The starting design is a 78-residue minibinder that lies along an exposed strand of its target, a FAS1-like dehydratase domain-containing protein from Actinomadura.

Target sequence: MTTPPDPALAEAYERLRPLIGTSGPPTRGHVDRRDFARFALAAGDPNPIYQDDVAAQGAGHPAAIAPPVFVSSVQEWGIGKPMAGLRADGTGSERTGWLPLDGLRLMGGGQDLELHEPVLDGTELTITCVLEDVVLKHGRSGPFLLLSLVTTYRKPDGTVVVTCRENPIARTV

Starting design: DDDDNRTLRRISFRFGDDGTVTVTLYFEDDDGDYVATVTLPLDDDDPMRRVDDEEDGFSLIIIFNPFFYSPIIFVKLR

Folding the sequences together gives this model.
Amino acid sequence: MTTPPDPALAEAYERLRPLIGTSGPPTRGHVDRRDFARFALAAGDPNPIYQDDVAAQGAGHPAAIAPPVFVSSVQEWGIGKPMAGLRADGTGSERTGWLPLDGLRLMGGGQDLELHEPVLDGTELTITCVLEDVVLKHGRSGPFLLLSLVTTYRKPDGTVVVTCRENPIARTV
Amino acid sequence: DDDDNRTLRRISFRFGDDGTVTVTLYFEDDDGDYVATVTLPLDDDDPMRRVDDEEDGFSLIIIFNPFFYSPIIFVKLR
Repeated sequence: MTTPPDPALAEAYERLRPLIGTSGPPTRGHVDRRDFARFALAAGDPNPIYQDDVAAQGAGHPAAIAPPVFVSSVQEWGIGKPMAGLRADGTGSERTGWLPLDGLRLMGGGQDLELHEPVLDGTELTITCVLEDVVLKHGRSGPFLLLSLVTTYRKPDGTVVVTCRENPIARTV
Repeated sequence: DDDDNRTLRRISFRFGDDGTVTVTLYFEDDDGDYVATVTLPLDDDDPMRRVDDEEDGFSLIIIFNPFFYSPIIFVKLR
């Protein structure tokens, strides 16, 4: 099945295809109560398990826990880029900045977030994004690339606390 | 009080052809696993959505970020 050619998209596909199965450089993240408690309050959830160790211990956790989607919502764990340095097309983030996406913009295609265990205050994470696949597809609005990215959030002992699978859609600008 | 024993294990979302987004929450419970699904329309003029699910006892807050291709989904359990 073919659609009218898009040479720039085909070139981008050929740049990405050899990277299937590879990962970007790992990122280190520190889970800090100040950050995730503020995240919870901004979302309107004052549940004390996100704020206070005693409350969290009463609920069966060793310490305050991050809200379920906190770690996957963090765009930059280290020294973040200024807003002027981030691209509106979604390229240049920690999850996608290692990929050769010149001339493309990204849109969301869907996400699956697996929450393997609660993430405690003070946890150190190693975050690794793998390009599992890239497929050239043909939609109503023309051809596009469907990427499959898998990001794992791993504790120092090797335990994966969160797995984020997502399918960005890439089109030529 | 019994709802305090459930655990949210997985969150999935997908965009539909009809201009909606469907969010699926997967709960593990002592009485067995169950799934709750919420479908809501996309509105380009309002990047934040709040949906209350009275039947399954949760609220979703969905934030579409123009600087990132993936929305932020917050789940408030009741």

The binder's first strand pairs with the target through backbone hydrogen bonds, from R9, I11 and F13 to target L115, L113 and Q111. Its sixth strand sets Y69 against target M107 and G108, F74 among target F39, A40, A43, D45 and P67, and K76 beside target G44 and D45. All structures and outcomes here are computed, not measured, so every verdict on binding is a prediction.

Round 1 tries R9I and N65M on the starting design, the running best at the outset, and the variant is expected to bind about equally well. Isoleucine keeps the backbone hydrogen bond to target L115, which needs no particular side chain. M65 only grazes target M83, and neither substitution is kept.

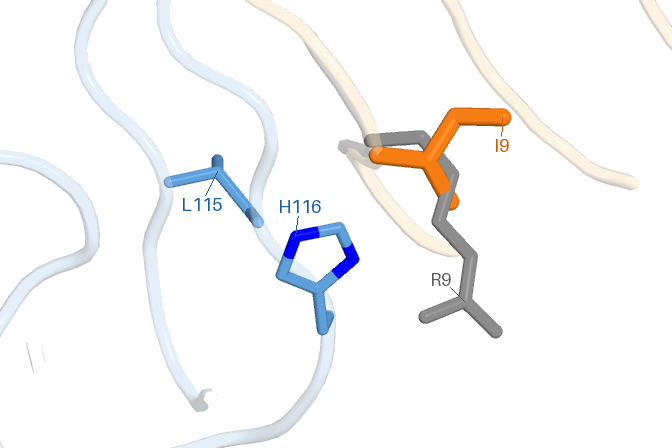
R9I near target L115 and H116, with the old side chain in gray, the new one in orange and target residues in blue. Only one of the repeated predictions is pictured each time, with dashes for its possible hydrogen bonds; the discussion ignores those that don't recur across predictions.

When L8I, R14W, P66Q and F68S are modeled in round 2, the complex is about as stable as before. Tryptophan extends position 14 from target G110 to G109, Q111 and N167 as well, but I8 lets go of target P68 and the small S68 leaves target S93. Gains and losses may cancel, and the starting design stays.

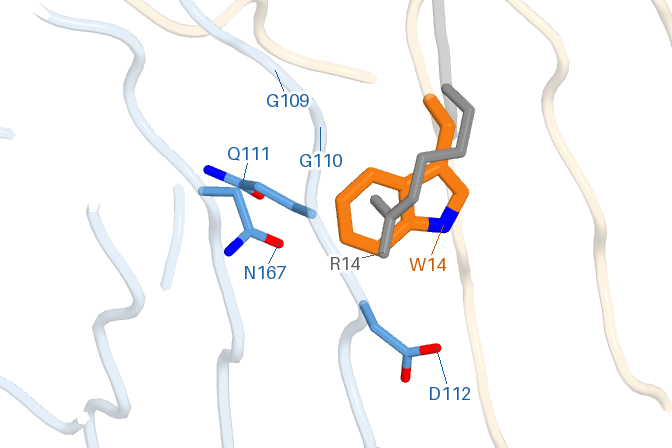
R14W beside target G109, G110, Q111 and N167.

With L8N, R9E, Y69F and K76Y introduced in round 3, predicted affinity falls sharply. Binder Y69 rests on a broad patch and hydrogen-bonds to target G108 and E166, whereas F69, lacking the hydroxyl, merely brushes G108. Y76 loses the bond to target G44, and polar N8 gives up most of leucine's nonpolar contact. Any of these losses could contribute, and the set is discarded.

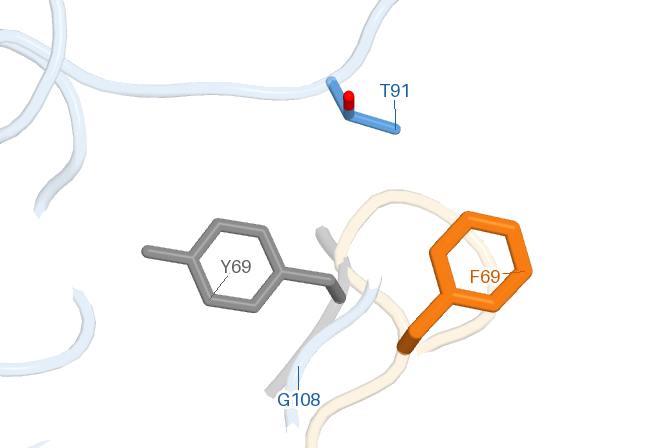
Y69F near target T91 and G108, with the old binder overlaid on the new pose.

For the R9L and F15H variant of round 4, the computed strength of binding shrinks. L9 preserves the backbone bond to target L115. Binder F15 covers target G108 and G109, but the smaller, more polar histidine reaches only G109. Glycines leave the backbone exposed for a side chain to lie on, so poorer nonpolar cover may be the cost. The pair is dropped.

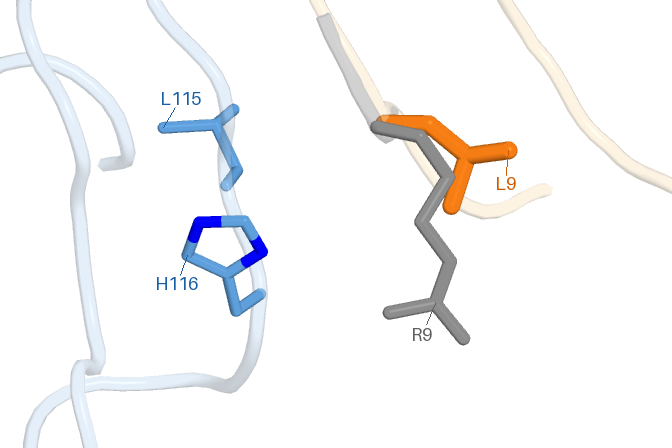
R9L next to target L115 and H116.

Given I11L and S70R in round 5, the variant is expected to roughly match the running best, which stays. L11 keeps its backbone bond to target L113 but loses isoleucine's packing. R70 trades a hydrogen bond with target Q111 for bonds with Q75 and Y153, yet brings its positive charge close to target R95. That repulsion, and binder Y69 leaving target G108, may offset the gains.

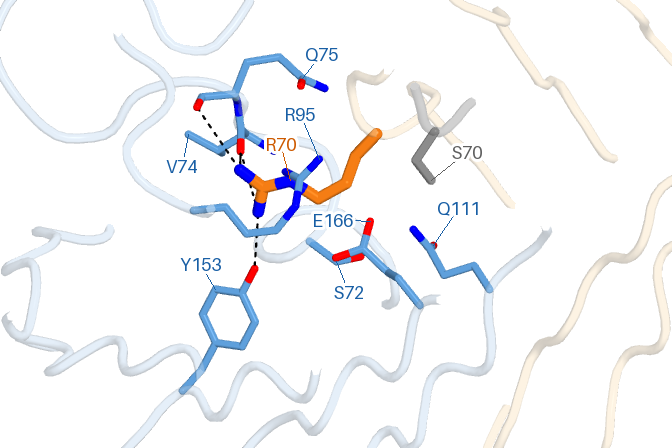
S70R among target Q75, R95, Q111 and Y153.

When I11L and P71M are modeled in round 6, the complex is stabilized. L11 again holds only its backbone bond, and position 71 has no lasting target contact before or after, so local contacts do not explain the gain. Elsewhere, binder R14 gains hydrogen bonds to target G110 and N167, and the backbone of binder F67 bonds to target R105. Proline fits strands poorly, and its removal may let the sixth strand settle differently. Both substitutions enter the running best.

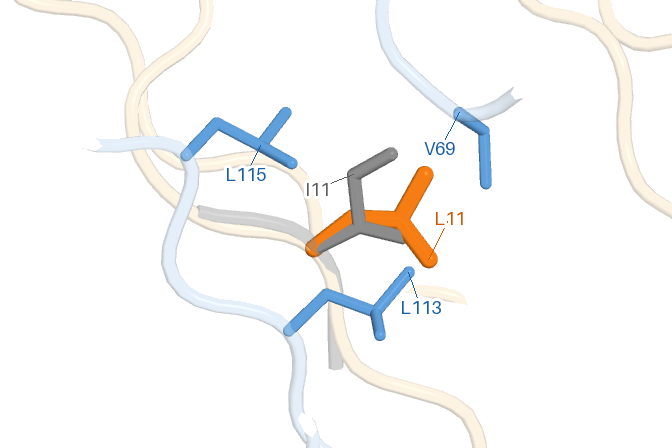
I11L beside target V69, L113 and L115.

With L11E, R14M, Y69E and F74L introduced in round 7, predicted affinity drops steeply. The binder can no longer be placed reliably, so its new contacts are unknown. Plausibly, two new negative charges suit the largely nonpolar surface around target L113 and M107 poorly, while leucine fills less space by target F39 than a ring does. None of the four is kept.

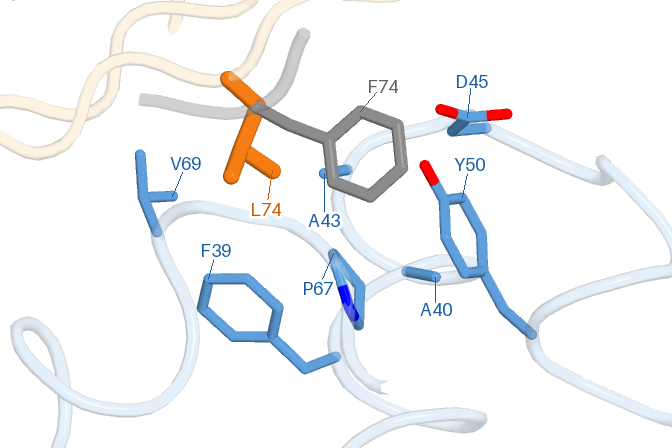
F74L with target F39, A40, A43, D45 and P67.

For round 8's F13H and R14L variant, modeled binding weakens. H13 retains phenylalanine's contacts with target G110 and Q111. Leucine, however, makes none of the hydrogen bonds that binder R14 forms with target G110, Q111 and N167. That is the visible loss, although the more polar ring at position 13 may also matter. The running best is unchanged.

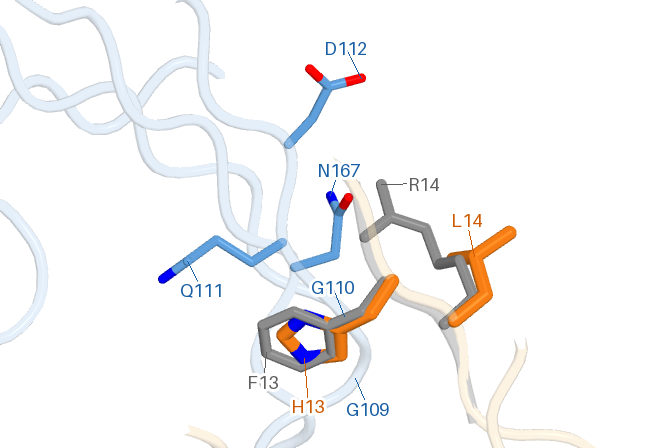
R14L and F13H along target G109, G110, Q111 and N167.

Given F13I and F68Y in round 9, the variant is expected to fall far short of the running best and is set aside. I13 still pairs with target Q111 but no longer covers G110, which binder R14 also releases. Y68 loses the backbone bond to target G108 and most of its contact with T91. A branched side chain may lie over glycine less well than a flat ring, but the two effects cannot be separated.

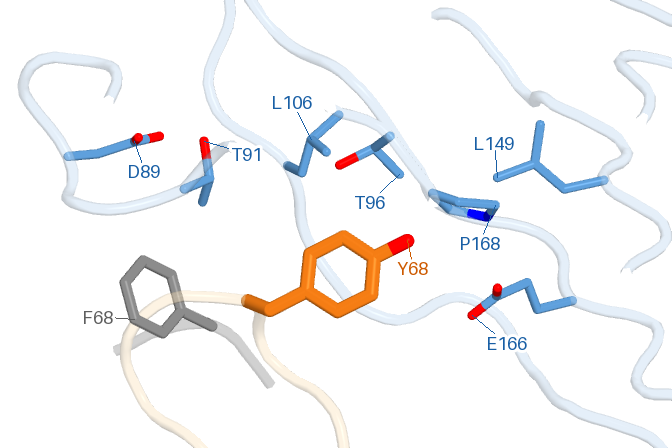
F68Y near target D89, T91, T96 and L106.

Modeling F13Y, F67D, F68N and F74Y in round 10 yields a more stable complex. Y74 keeps all of phenylalanine's packing and adds a hydrogen bond to target D45, a natural partner for a hydroxyl. Y13 still covers target G110 and Q111. D67 and N68 preserve backbone bonds to target R105 and G108, and the aspartate may complement the arginine's charge. All four pass into the running best, with the credit belonging to the group.

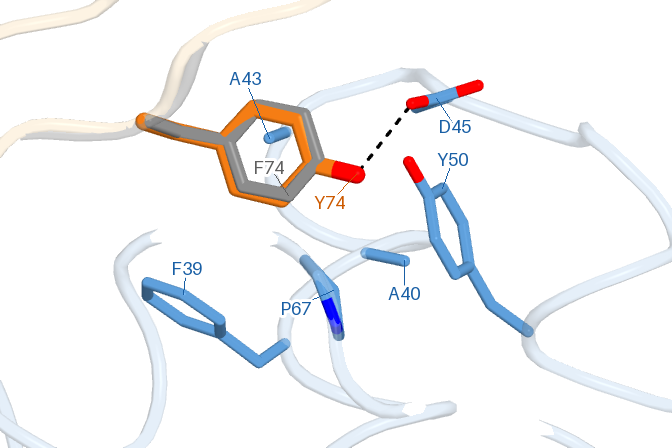
F74Y amid target F39, A40, A43, D45 and P67.

With Y13G and V75L introduced in round 11, predicted affinity declines. Glycine maintains the backbone bond to target Q111 but has no side chain to lay over G110 and Q111. Position 75 only swaps a faint contact with target V69 for one with D45, so the missing ring is the likelier cause. Neither substitution is retained.

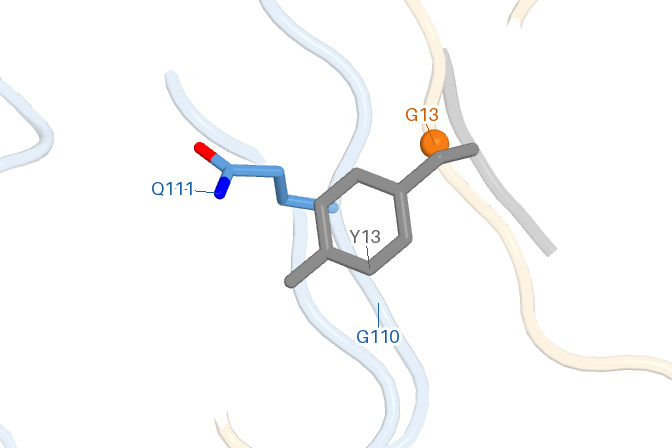
Y13G against target G110 and Q111.

For the R9K, L11F, D67E and K76P variant of round 12, computed binding strength diminishes. F11 adds packing against target V69 and L113, but K9 loses a hydrogen bond to target H116, E67 one to R105, and P76 one to G44. Proline also removes a positive charge beside target D45. These losses appear to outweigh the added packing, and the running best stands.

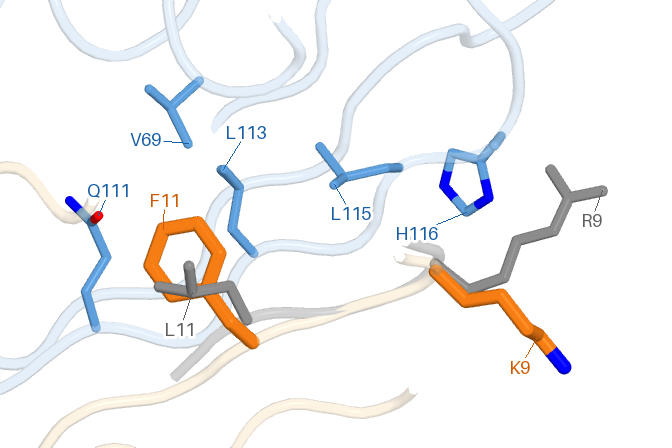
L11F and R9K near target V69, L113, L115 and H116.

Given Y69N and K76R in round 13, the variant is expected to bind about as well as the running best, and does not replace it. N69 still touches target M107 and G108 and adds a hydrogen bond to the G108 backbone. R76 keeps the bond to target G44 and forms a salt bridge with D45. Extra polar contacts may bring little because those groups must first give up water.

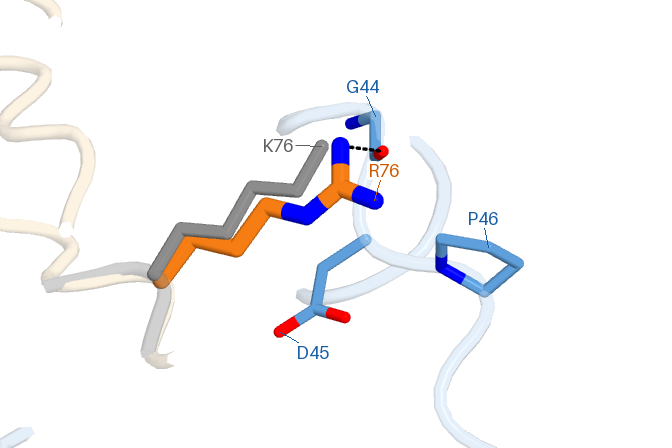
K76R beside target G44, D45 and P46.

When S12R, F15I, Y69N and Y74F are modeled in round 14, stability is essentially unaffected. R12 rests on target D112 as serine does, I15 exchanges packing for a backbone bond to target G109, and N69 again bonds to target G108. F74 loses contact with target A40, D45 and P67 but holds F39 and A43 and gains A42. The hydroxyl at 74 seems dispensable in this combination, which is not carried forward.

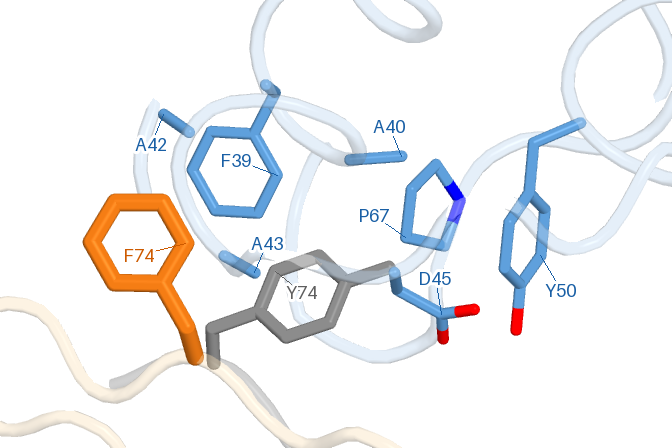
Y74F among target F39, A42, A43 and D45.

With D56N and Y69N introduced in round 15, predicted affinity holds steady. Binder position 56 makes no stable contact in either form, and N69 repeats its contacts with target M107 and G108. This suggests that position 69 needs no aromatic ring in the current design, though the running best keeps its tyrosine.

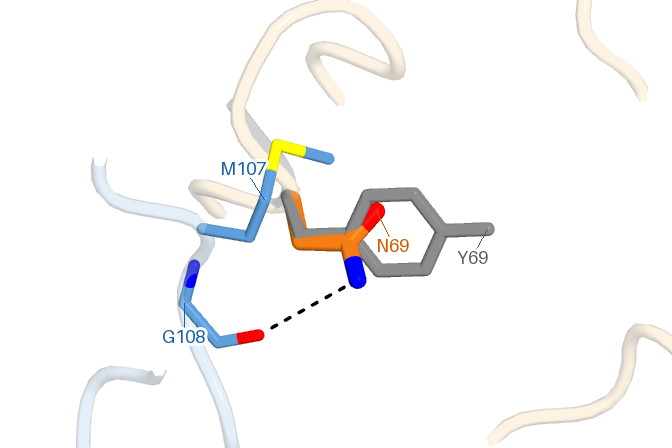
Y69N next to target M107 and G108.

For round 16's P66S, D67Y, Y74K and K76Y variant, modeled binding weakens. S66 gives up a marginal contact, and Y67 adds packing on target D89 and R105. K74 retains only target F39 from tyrosine's many partners. Y76 moves onto target F39, A40 and A43, abandoning G44 and D45. A ring supplied from position 76 apparently does not make up for these losses, and the set is rejected.

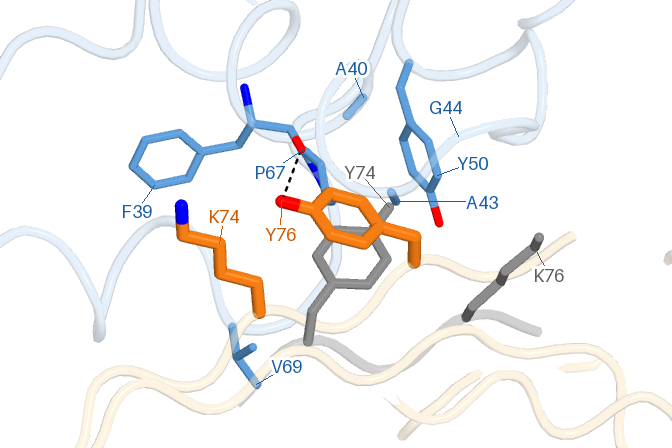
Y74K and K76Y near target F39, A40, A43 and G44.

The best design overall comes from round 10. It carries I11L, F13Y, F67D, F68N, P71M and F74Y, has a confidently modeled interface, and is predicted to bind better than the start.

Final design: DDDDNRTLRRLSYRFGDDGTVTVTLYFEDDDGDYVATVTLPLDDDDPMRRVDDEEDGFSLIIIFNPDNYSMIIYVKLR

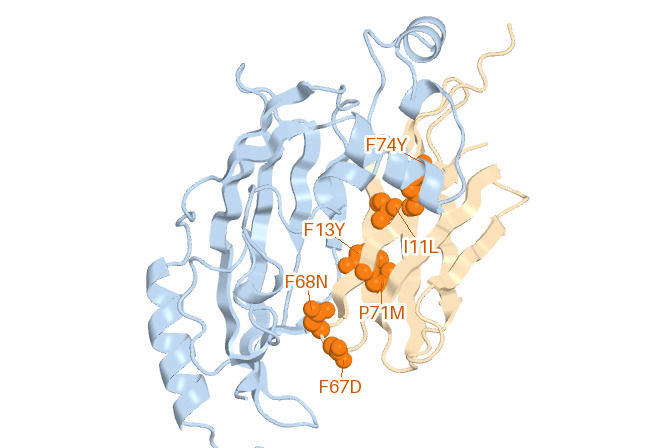
The whole final complex, with the target in pale blue, the binder in pale orange and side chains that differ from the start as orange spheres.

The predictions favor a binder that pairs its backbone with target L115, L113 and Q111 through positions 9, 11 and 13, then covers the neighboring surface. Because substitutions come in groups, the side-chain preferences are inferences. Binder position 13 does best with phenylalanine or tyrosine over target G110, and position 74 with the same rings against target F39 and A43, where tyrosine also bonds to D45. Lysine or arginine suits position 76 beside target G44 and D45. Leucine or isoleucine suits 11, and phenylalanine or isoleucine suits 15. Positions 67 to 69 accept small polar residues that hydrogen-bond to target R105 and G108.

The predictions disfavor variants with histidine, isoleucine or glycine at 13, leucine or lysine at 74, tyrosine or proline at 76, or glutamate at 11 and 69. In the models, intact strand pairing is not enough when the side chains around it lose their fit.